The target is a rhodanese domain-containing protein from the 50 kb inversion clade of legumes.

Target sequence, possibly a single domain: MEGTEFHQDVVTVDVRAAKDLLGSAGYRYLDVRSVEEFNKSHVENAHNVPYMFITEAGRVKNPDFVAQVLAICKSEDHLVVACNSGGRSFRASVDLIDSGFKHIVNMGGGYSAWVDAGFAGNKPAEDLKTSCKFRP

Starting nanobody, numbered sequentially along its chain: QVKLEESGGGLVQAGRSLRLSCAASEHTSSIFLMGWFRQAPGKERESVAVIHGRDDSTSYADSVKGRFTISRDNAKKTLYLQMNSLKPEDTAVYYCAALLRGRRGSFSWGQGTQVTVSS

Predicted complex (target, then binder):
Amino acid sequence: MEGTEFHQDVVTVDVRAAKDLLGSAGYRYLDVRSVEEFNKSHVENAHNVPYMFITEAGRVKNPDFVAQVLAICKSEDHLVVACNSGGRSFRASVDLIDSGFKHIVNMGGGYSAWVDAGFAGNKPAEDLKTSCKFRP
Amino acid sequence: QVKLEESGGGLVQAGRSLRLSCAASEHTSSIFLMGWFRQAPGKERESVAVIHGRDDSTSYADSVKGRFTISRDNAKKTLYLQMNSLKPEDTAVYYCAALLRGRRGSFSWGQGTQVTVSS
Repeated sequence: MEGTEFHQDVVTVDVRAAKDLLGSAGYRYLDVRSVEEFNKSHVENAHNVPYMFITEAGRVKNPDFVAQVLAICKSEDHLVVACNSGGRSFRASVDLIDSGFKHIVNMGGGYSAWVDAGFAGNKPAEDLKTSCKFRP
Repeated sequence: QVKLEESGGGLVQAGRSLRLSCAASEHTSSIFLMGWFRQAPGKERESVAVIHGRDDSTSYADSVKGRFTISRDNAKKTLYLQMNSLKPEDTAVYYCAALLRGRRGSFSWGQGTQVTVSS
């Protein structure tokens, strides 16, 4: 499957499954959106480590992403990884798994779907959407 | 999809023990994690304990740590929850759930088994 961004070890879950994992069984929410997106609205108790930056040269991957996650988590920790719509968080999940994290789930539909489900309050879904799409 | 059947629920006095079982159908090698969840009347469903298929690592809700133990027997395709020192607050419908590896987005759920703890 050349050119496919499928990764056998990435488990993507819907927002209801992510909510169930975050309840009381020790999963933590890792928000890989920009600081600006996070500061507008985010899941209660989420940690923020941006996966991408916008620079004068365009969008670039945060070269320190894994190191910054390891500064606040251990590789054995249980993480729900999320961005706004699922694309950045899928790629972030691949990088974390390749770096030795064992208990990663990607939240499909991202924070936008979380808000639409009524979990994060009353922010309109349009304000939270991004154009970053993950190819199948 | 994995078919899941819970058993072992019932009425029990506080301080006593119960062991829940969950028989999983046909899908032994593709499970990412399994877990026990519970829902008390008027409350949201909560995760109680999970076990990961890759390394058998476990995670527990704070309210059950030290009292409940999740385990599995891969040869029998069975997930267990040993519930010791039961409290009335543990009264709920308990659900077995499984999340498969791959691109699937939701848990497979059992039918649930009632646990009622009387004081």

All structures and changes in binding described here are computed predictions, and none has been confirmed by experiment.

## Candidate 1: F32Y and H52N

With F32Y in CDR1 and H52N in CDR2, the nanobody ranks better than the start and becomes the incumbent. Y32 still lies against target V11 and V105, and its new hydroxyl allows a hydrogen bond to the backbone of target I104. The smaller N52 gives up histidine's hydrogen bonds to target Y27 and H78 and bonds to H103, which binder D55 releases. Either swap could carry the gain.

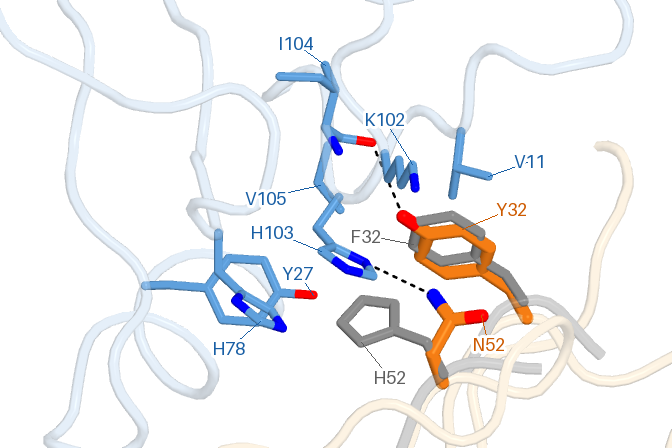
F32Y and H52N near target V11, Y27, H78, H103, I104 and V105, with old side chains gray, new ones orange and target residues blue. The close-ups each come from a single predicted structure, whose polar contacts are dashed; the text counts only contacts that most of the models share.

## Candidate 2: S106D

S106D, in CDR3, brings a large predicted loss. Serine only grazes target D14 and A17, whereas aspartate sets a negative charge beside D14. Repulsion is the likely cause, and binder F107 also loses its packing on target D20. The incumbent stays.

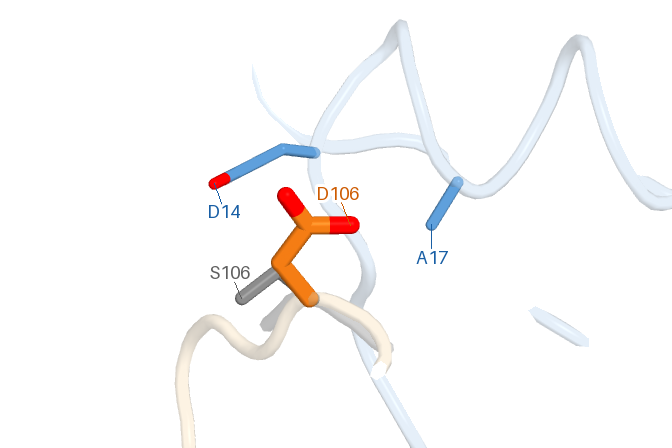
S106D beside target D14 and A17.

## Candidate 3: S59T and R101G

Pairing S59T in CDR2 with R101G in CDR3 is favored by the calculation, and both swaps are kept. T59 preserves serine's hydrogen bond to the backbone of target A25 and, with an extra methyl group, packs against target H78. R101 has no lasting contact to lose, and glycine merely brushes target V11. Nearby, binder D55 regains its bond to target H103, while binder S57 bonds to H78 and rests on H103. Neither swap can be credited alone.

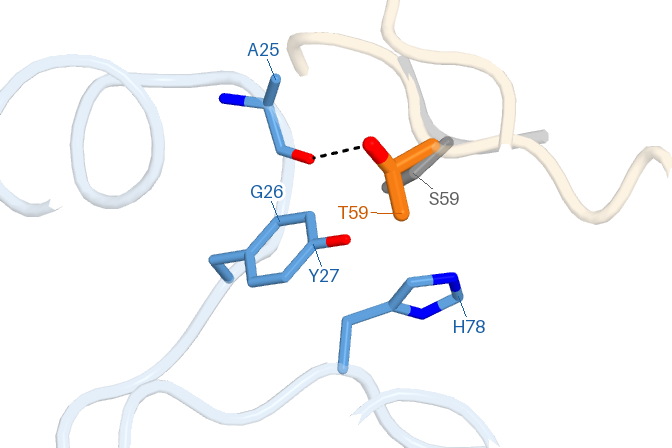
S59T with target A25, Y27 and H78.

## Candidate 4: L33R and S106T

L33R in CDR1, together with S106T, ranks far worse, and neither is adopted. No reliable binding arrangement emerges, so new contacts cannot be read. In the incumbent, L33 lies against target L21, while S106 is peripheral. A charge on that hydrophobic surface is a plausible cause, though unproven.

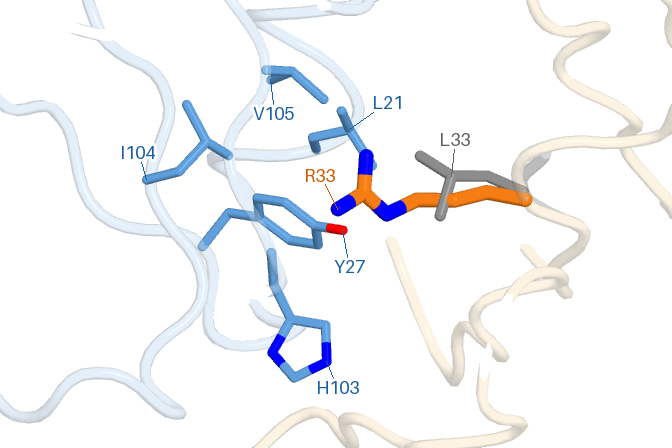
L33R near target L21, Y27 and H103, with the variant laid onto the earlier design's pose.

## Candidate 5: D55T

The CDR2 swap D55T is predicted to be harmful and is dropped. Aspartate hydrogen-bonds to target H103, but threonine hardly reaches it, and binder S57 also stops packing there. The carboxylate appears to help seat this loop against the histidine.

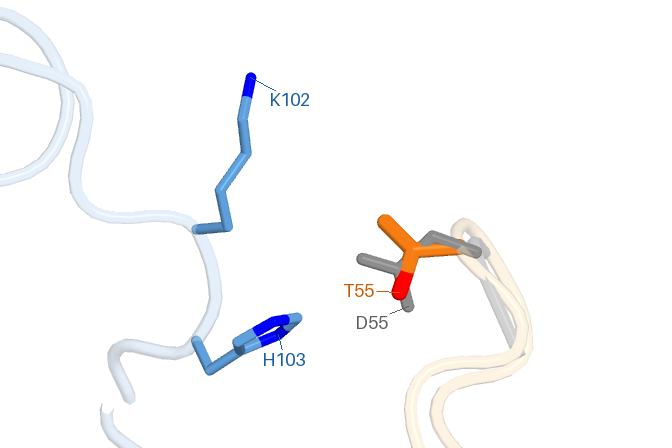
D55T near target K102 and H103.

## Candidate 6: D55E and L99M

When D55E is combined with L99M in CDR3, the modelled interface deteriorates sharply, leaving the incumbent in place. Glutamate keeps the charge but is longer, and it lies against target K102 instead of bonding to H103. M99 covers target V13 as leucine does. Binder S47 also shifts a hydrogen bond from the backbone of target S24 to G23. Charge alone seems insufficient at 55, although methionine may share the blame.

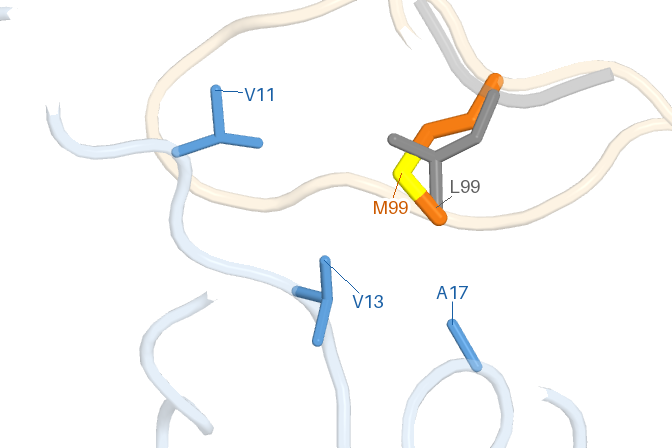
L99M with target V11, V13 and A17.

## Candidate 7: Y32W and R104A

Y32W with the CDR3 swap R104A is strongly disfavored, and both are discarded. Tryptophan keeps contact with target V11 but loses tyrosine's packing on V105 and its bond to the I104 backbone. Position 104 of the binder only skims target T12 either way. Poor fit of the larger ring is the more visible explanation, but it is not isolated.

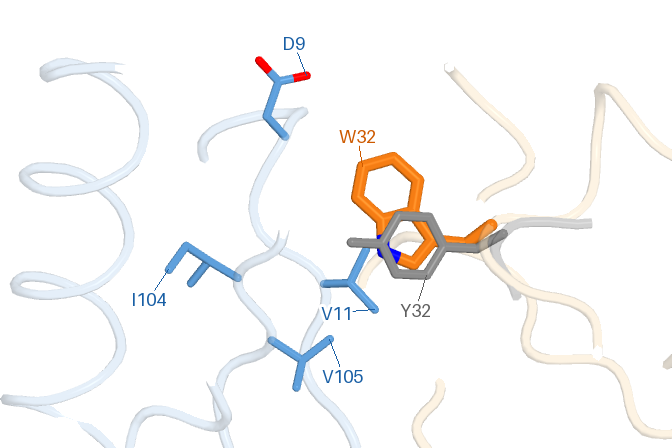
Y32W among target V11, I104 and V105.

## Candidate 8: R103T and S106R

The CDR3 swaps R103T and S106R leave the ranking about level, so the incumbent holds. Old and new side chains alike make only glancing contact, 103 with target T12 and 106 with target D14 and A17. R106 forms no salt bridge with D14: placing an opposite charge nearby does not guarantee a pairing.

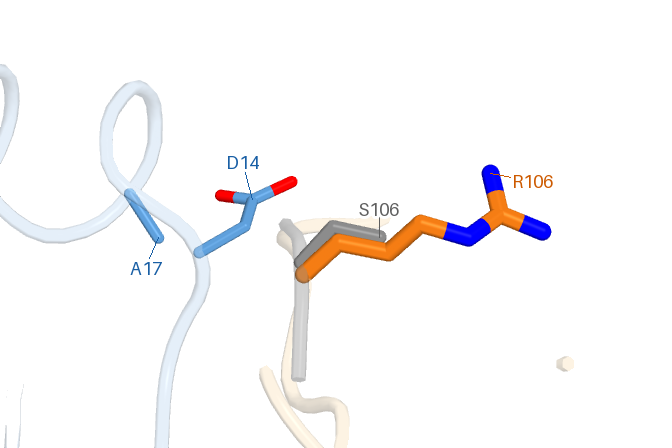
S106R beside target D14 and A17.

## Candidate 9: D55S and R103F

D55S and R103F together produce a large predicted loss and are set aside. Serine, like threonine, fails to keep the bond to target H103, and binder S57 again loses its packing there. F103 makes little contact with target F6 or T12. The pattern points to position 55, though phenylalanine may add to the cost.

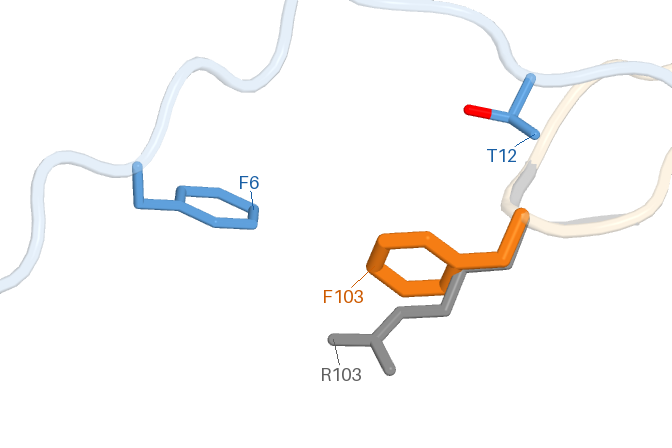
R103F near target F6 and T12.

## Candidate 10: Y32F and T59S

Restoring two starting residues through Y32F and T59S ranks worse, so Y32 and T59 remain. F32 packs on target V11 and V105 but cannot bond to I104. S59 keeps threonine's contacts with target A25 and H78, yet the neighboring bonds from binder D55 to H103 and binder S57 to H78 disappear. At least one of the two earlier swaps evidently contributes.

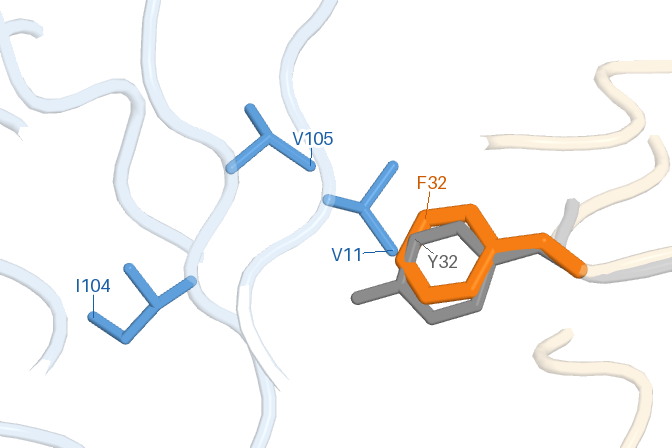
Y32F with target V11, I104 and V105.

## Candidate 11: V50F

With V50F alone, in CDR2, the modelled interface improves, giving a new incumbent. Valine touches only target L21, while the phenyl ring spans L21, A25 and Y27, probably burying more nonpolar surface. Binder L33 moves from target L21 to Y27, and binder R103 settles against target F6. Binder Y32 loses its bond to target I104, which suggests that this bond is dispensable.

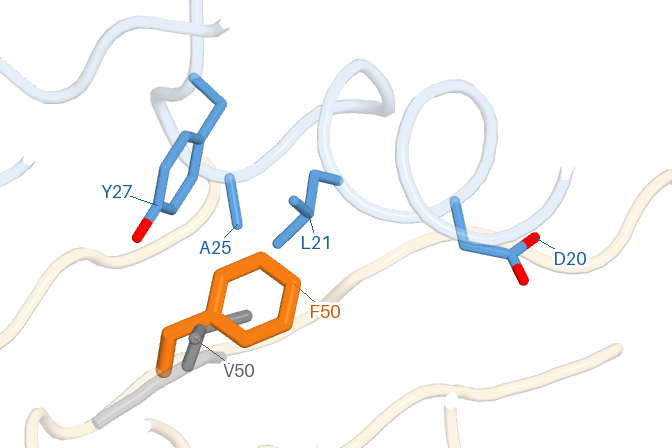
V50F with target L21, A25 and Y27.

## Candidate 12: F50W and R103I

The combination of F50W and R103I ranks far worse and goes no further. Despite its size, tryptophan packs only on target A25, losing L21 and Y27. The bonds from binder D55 to target H103 and binder T59 to target A25 also vanish, as though the ring displaces CDR2. I103 loses arginine's contact with target F6, so both swaps may contribute.

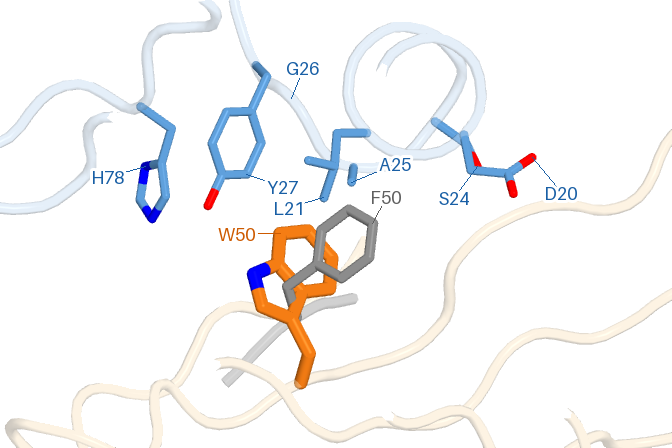
F50W near target L21, A25 and Y27.

## Candidate 13: S106V

S106V is predicted to be harmless but no help, and serine stays. Valine, like serine, only brushes target D14 and A17, so its nonpolar side chain apparently finds little to cover.

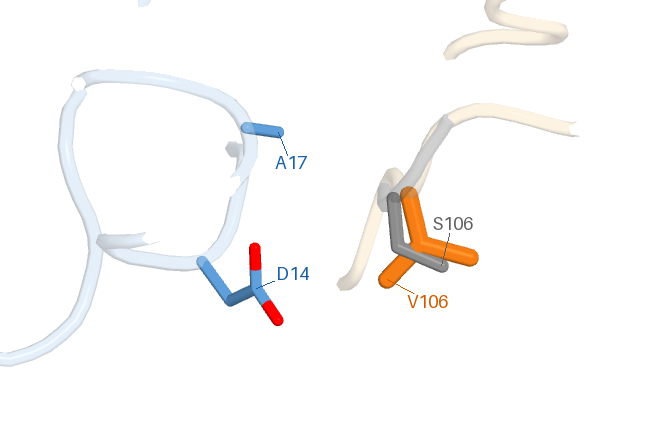
S106V beside target D14 and A17.

## Candidate 14: S106N

For S106N, the calculation shows no clear change, and the incumbent remains. Asparagine turns serine's faint contact into packing and a hydrogen bond with target D14, perhaps only replacing bonds to water. Its similarity in shape to aspartate supports charge as the reason for the S106D loss.

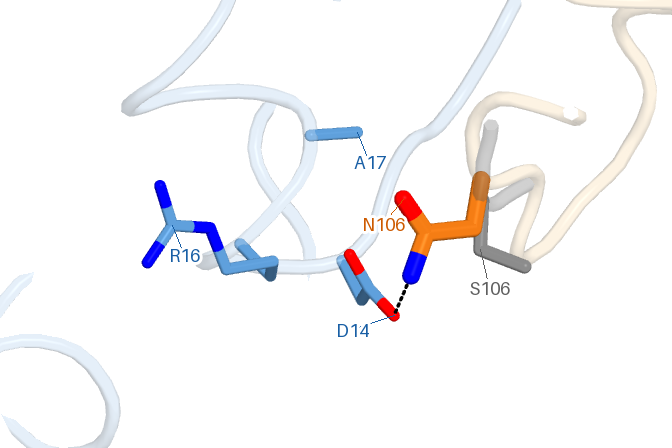
S106N with target D14, R16 and A17.

## Candidate 15: S57W and S106N

Adding the CDR2 swap S57W to S106N gives a predicted loss, and the pair is rejected. N106 again bonds to target D14 and is neutral by itself, which implicates tryptophan. Yet W57 extends serine's packing on target H103 to E76 and H78, and binder Y32 recovers its bond to target I104. These added contacts do not explain the loss.

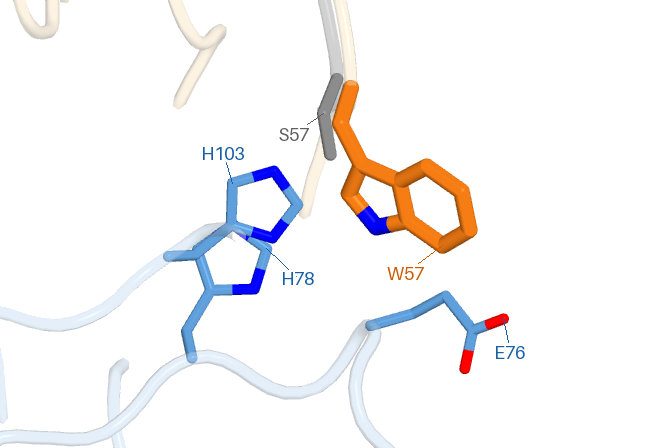
S57W with target E76, H78 and H103.

## Candidate 16: L33K and G105R

L33K with the CDR3 swap G105R is heavily disfavored, and the incumbent stands. The candidate has no dependable modelled position on the target. In the incumbent, L33 packs on target Y27, and G105 pairs its backbone with target T12 and D14. Either could be disturbed, though the echo of L33R casts suspicion on a positive charge at 33.

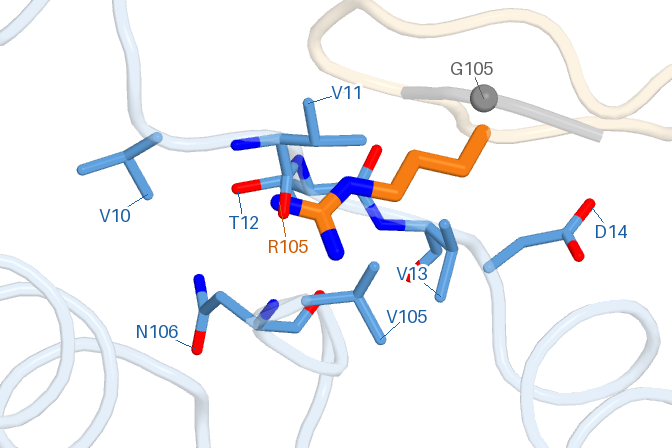
G105R near target T12, V13 and D14, with the variant laid onto the earlier design's pose.

## Candidate 17: F50Y

F50Y ranks worse, so phenylalanine is retained. Tyrosine keeps the packing on target L21, A25 and Y27 and adds a hydrogen bond to the D20 backbone, while binder S57 loses its packing on target H103. The new bond may not repay the cost of taking a hydroxyl out of water.

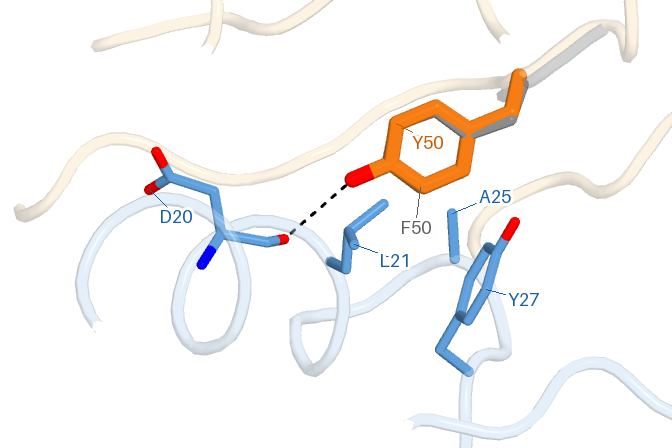
F50Y with target D20, L21, A25 and Y27.

## Candidate 18: S57T and G105K

S57T with G105K is neither favored nor disfavored, and the incumbent is unchanged. T57 rests on target H103 as serine does. K105 lies along target T12, V13 and D14 and keeps the backbone bond to D14, but the backbone bonds to T12 from binder positions 102 and 105 are lost. New packing may offset them. Position 105 can evidently hold a long basic side chain, which strengthens the suspicion about L33K.

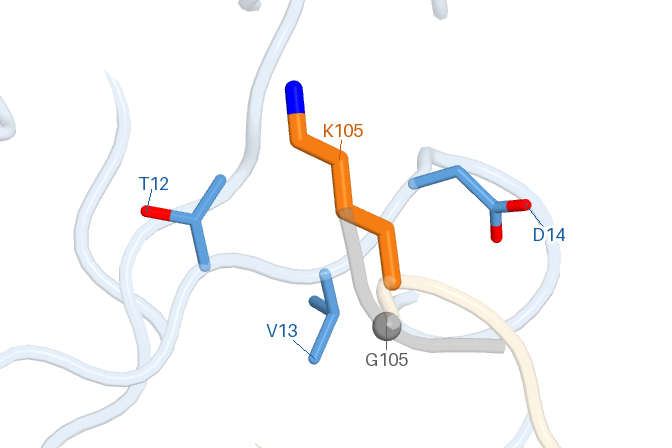
G105K along target T12, V13 and D14.

## The resulting design

Candidate 11 is the best overall. It carries F32Y, V50F, H52N, S59T and R101G, ranks far better than the start, and has a confidently predicted interface.

Final sequence: QVKLEESGGGLVQAGRSLRLSCAASEHTSSIYLMGWFRQAPGKERESVAFINGRDDSTTYADSVKGRFTISRDNAKKTLYLQMNSLKPEDTAVYYCAALLGGRRGSFSWGQGTQVTVSS

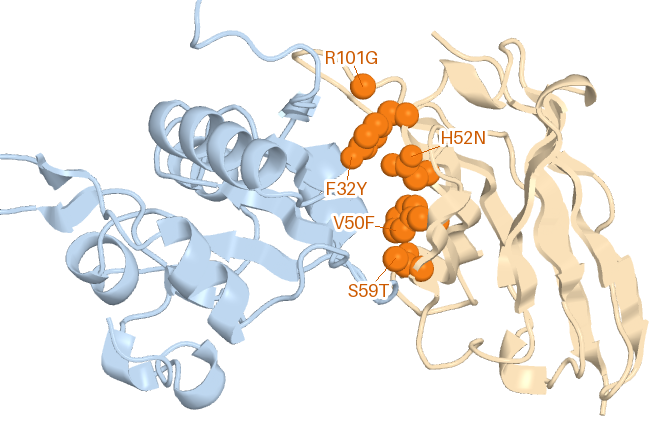
The final complex, with the target pale blue, the binder pale orange and side chains that differ from the start as orange spheres.

## What this target wants

The predictions favor nonpolar cover for target L21, A25 and Y27. Phenylalanine at binder position 50 is the only gain traced to a single swap, outranking valine and tyrosine. Leucine belongs beside it at 33, as both candidates with a positive charge there lose a reliable binding arrangement. Binder Y32 and L99 cover the valines of the target's strands, V11, V105 and V13. Tryptophan appears only in disfavored candidates, whether at 32, 50 or 57.

Around target H103 and H78, the calculation prefers compact polar residues in CDR2: aspartate at 55 and serine or threonine at 57, alongside N52 and T59, each of which arrives with a partner swap. Every candidate replacing D55 ranks lower.

In CDR3, the backbone of binder residues 102, 104 and 105 bonds to the target's T12 to D14 segment, and F107 lies on target A17, D20 and L21. The framework, never varied here, adds a salt bridge from R45 to target D20 and hydrogen bonds from S47 to target S24 and A25. Binder position 106 is predicted to tolerate varied side chains, but a negative charge there, next to target D14, is best avoided. Extra hydrogen bonds or bulk do not by themselves improve predicted binding, which seems to depend more on a close fit that leaves CDR2 seated against target H103.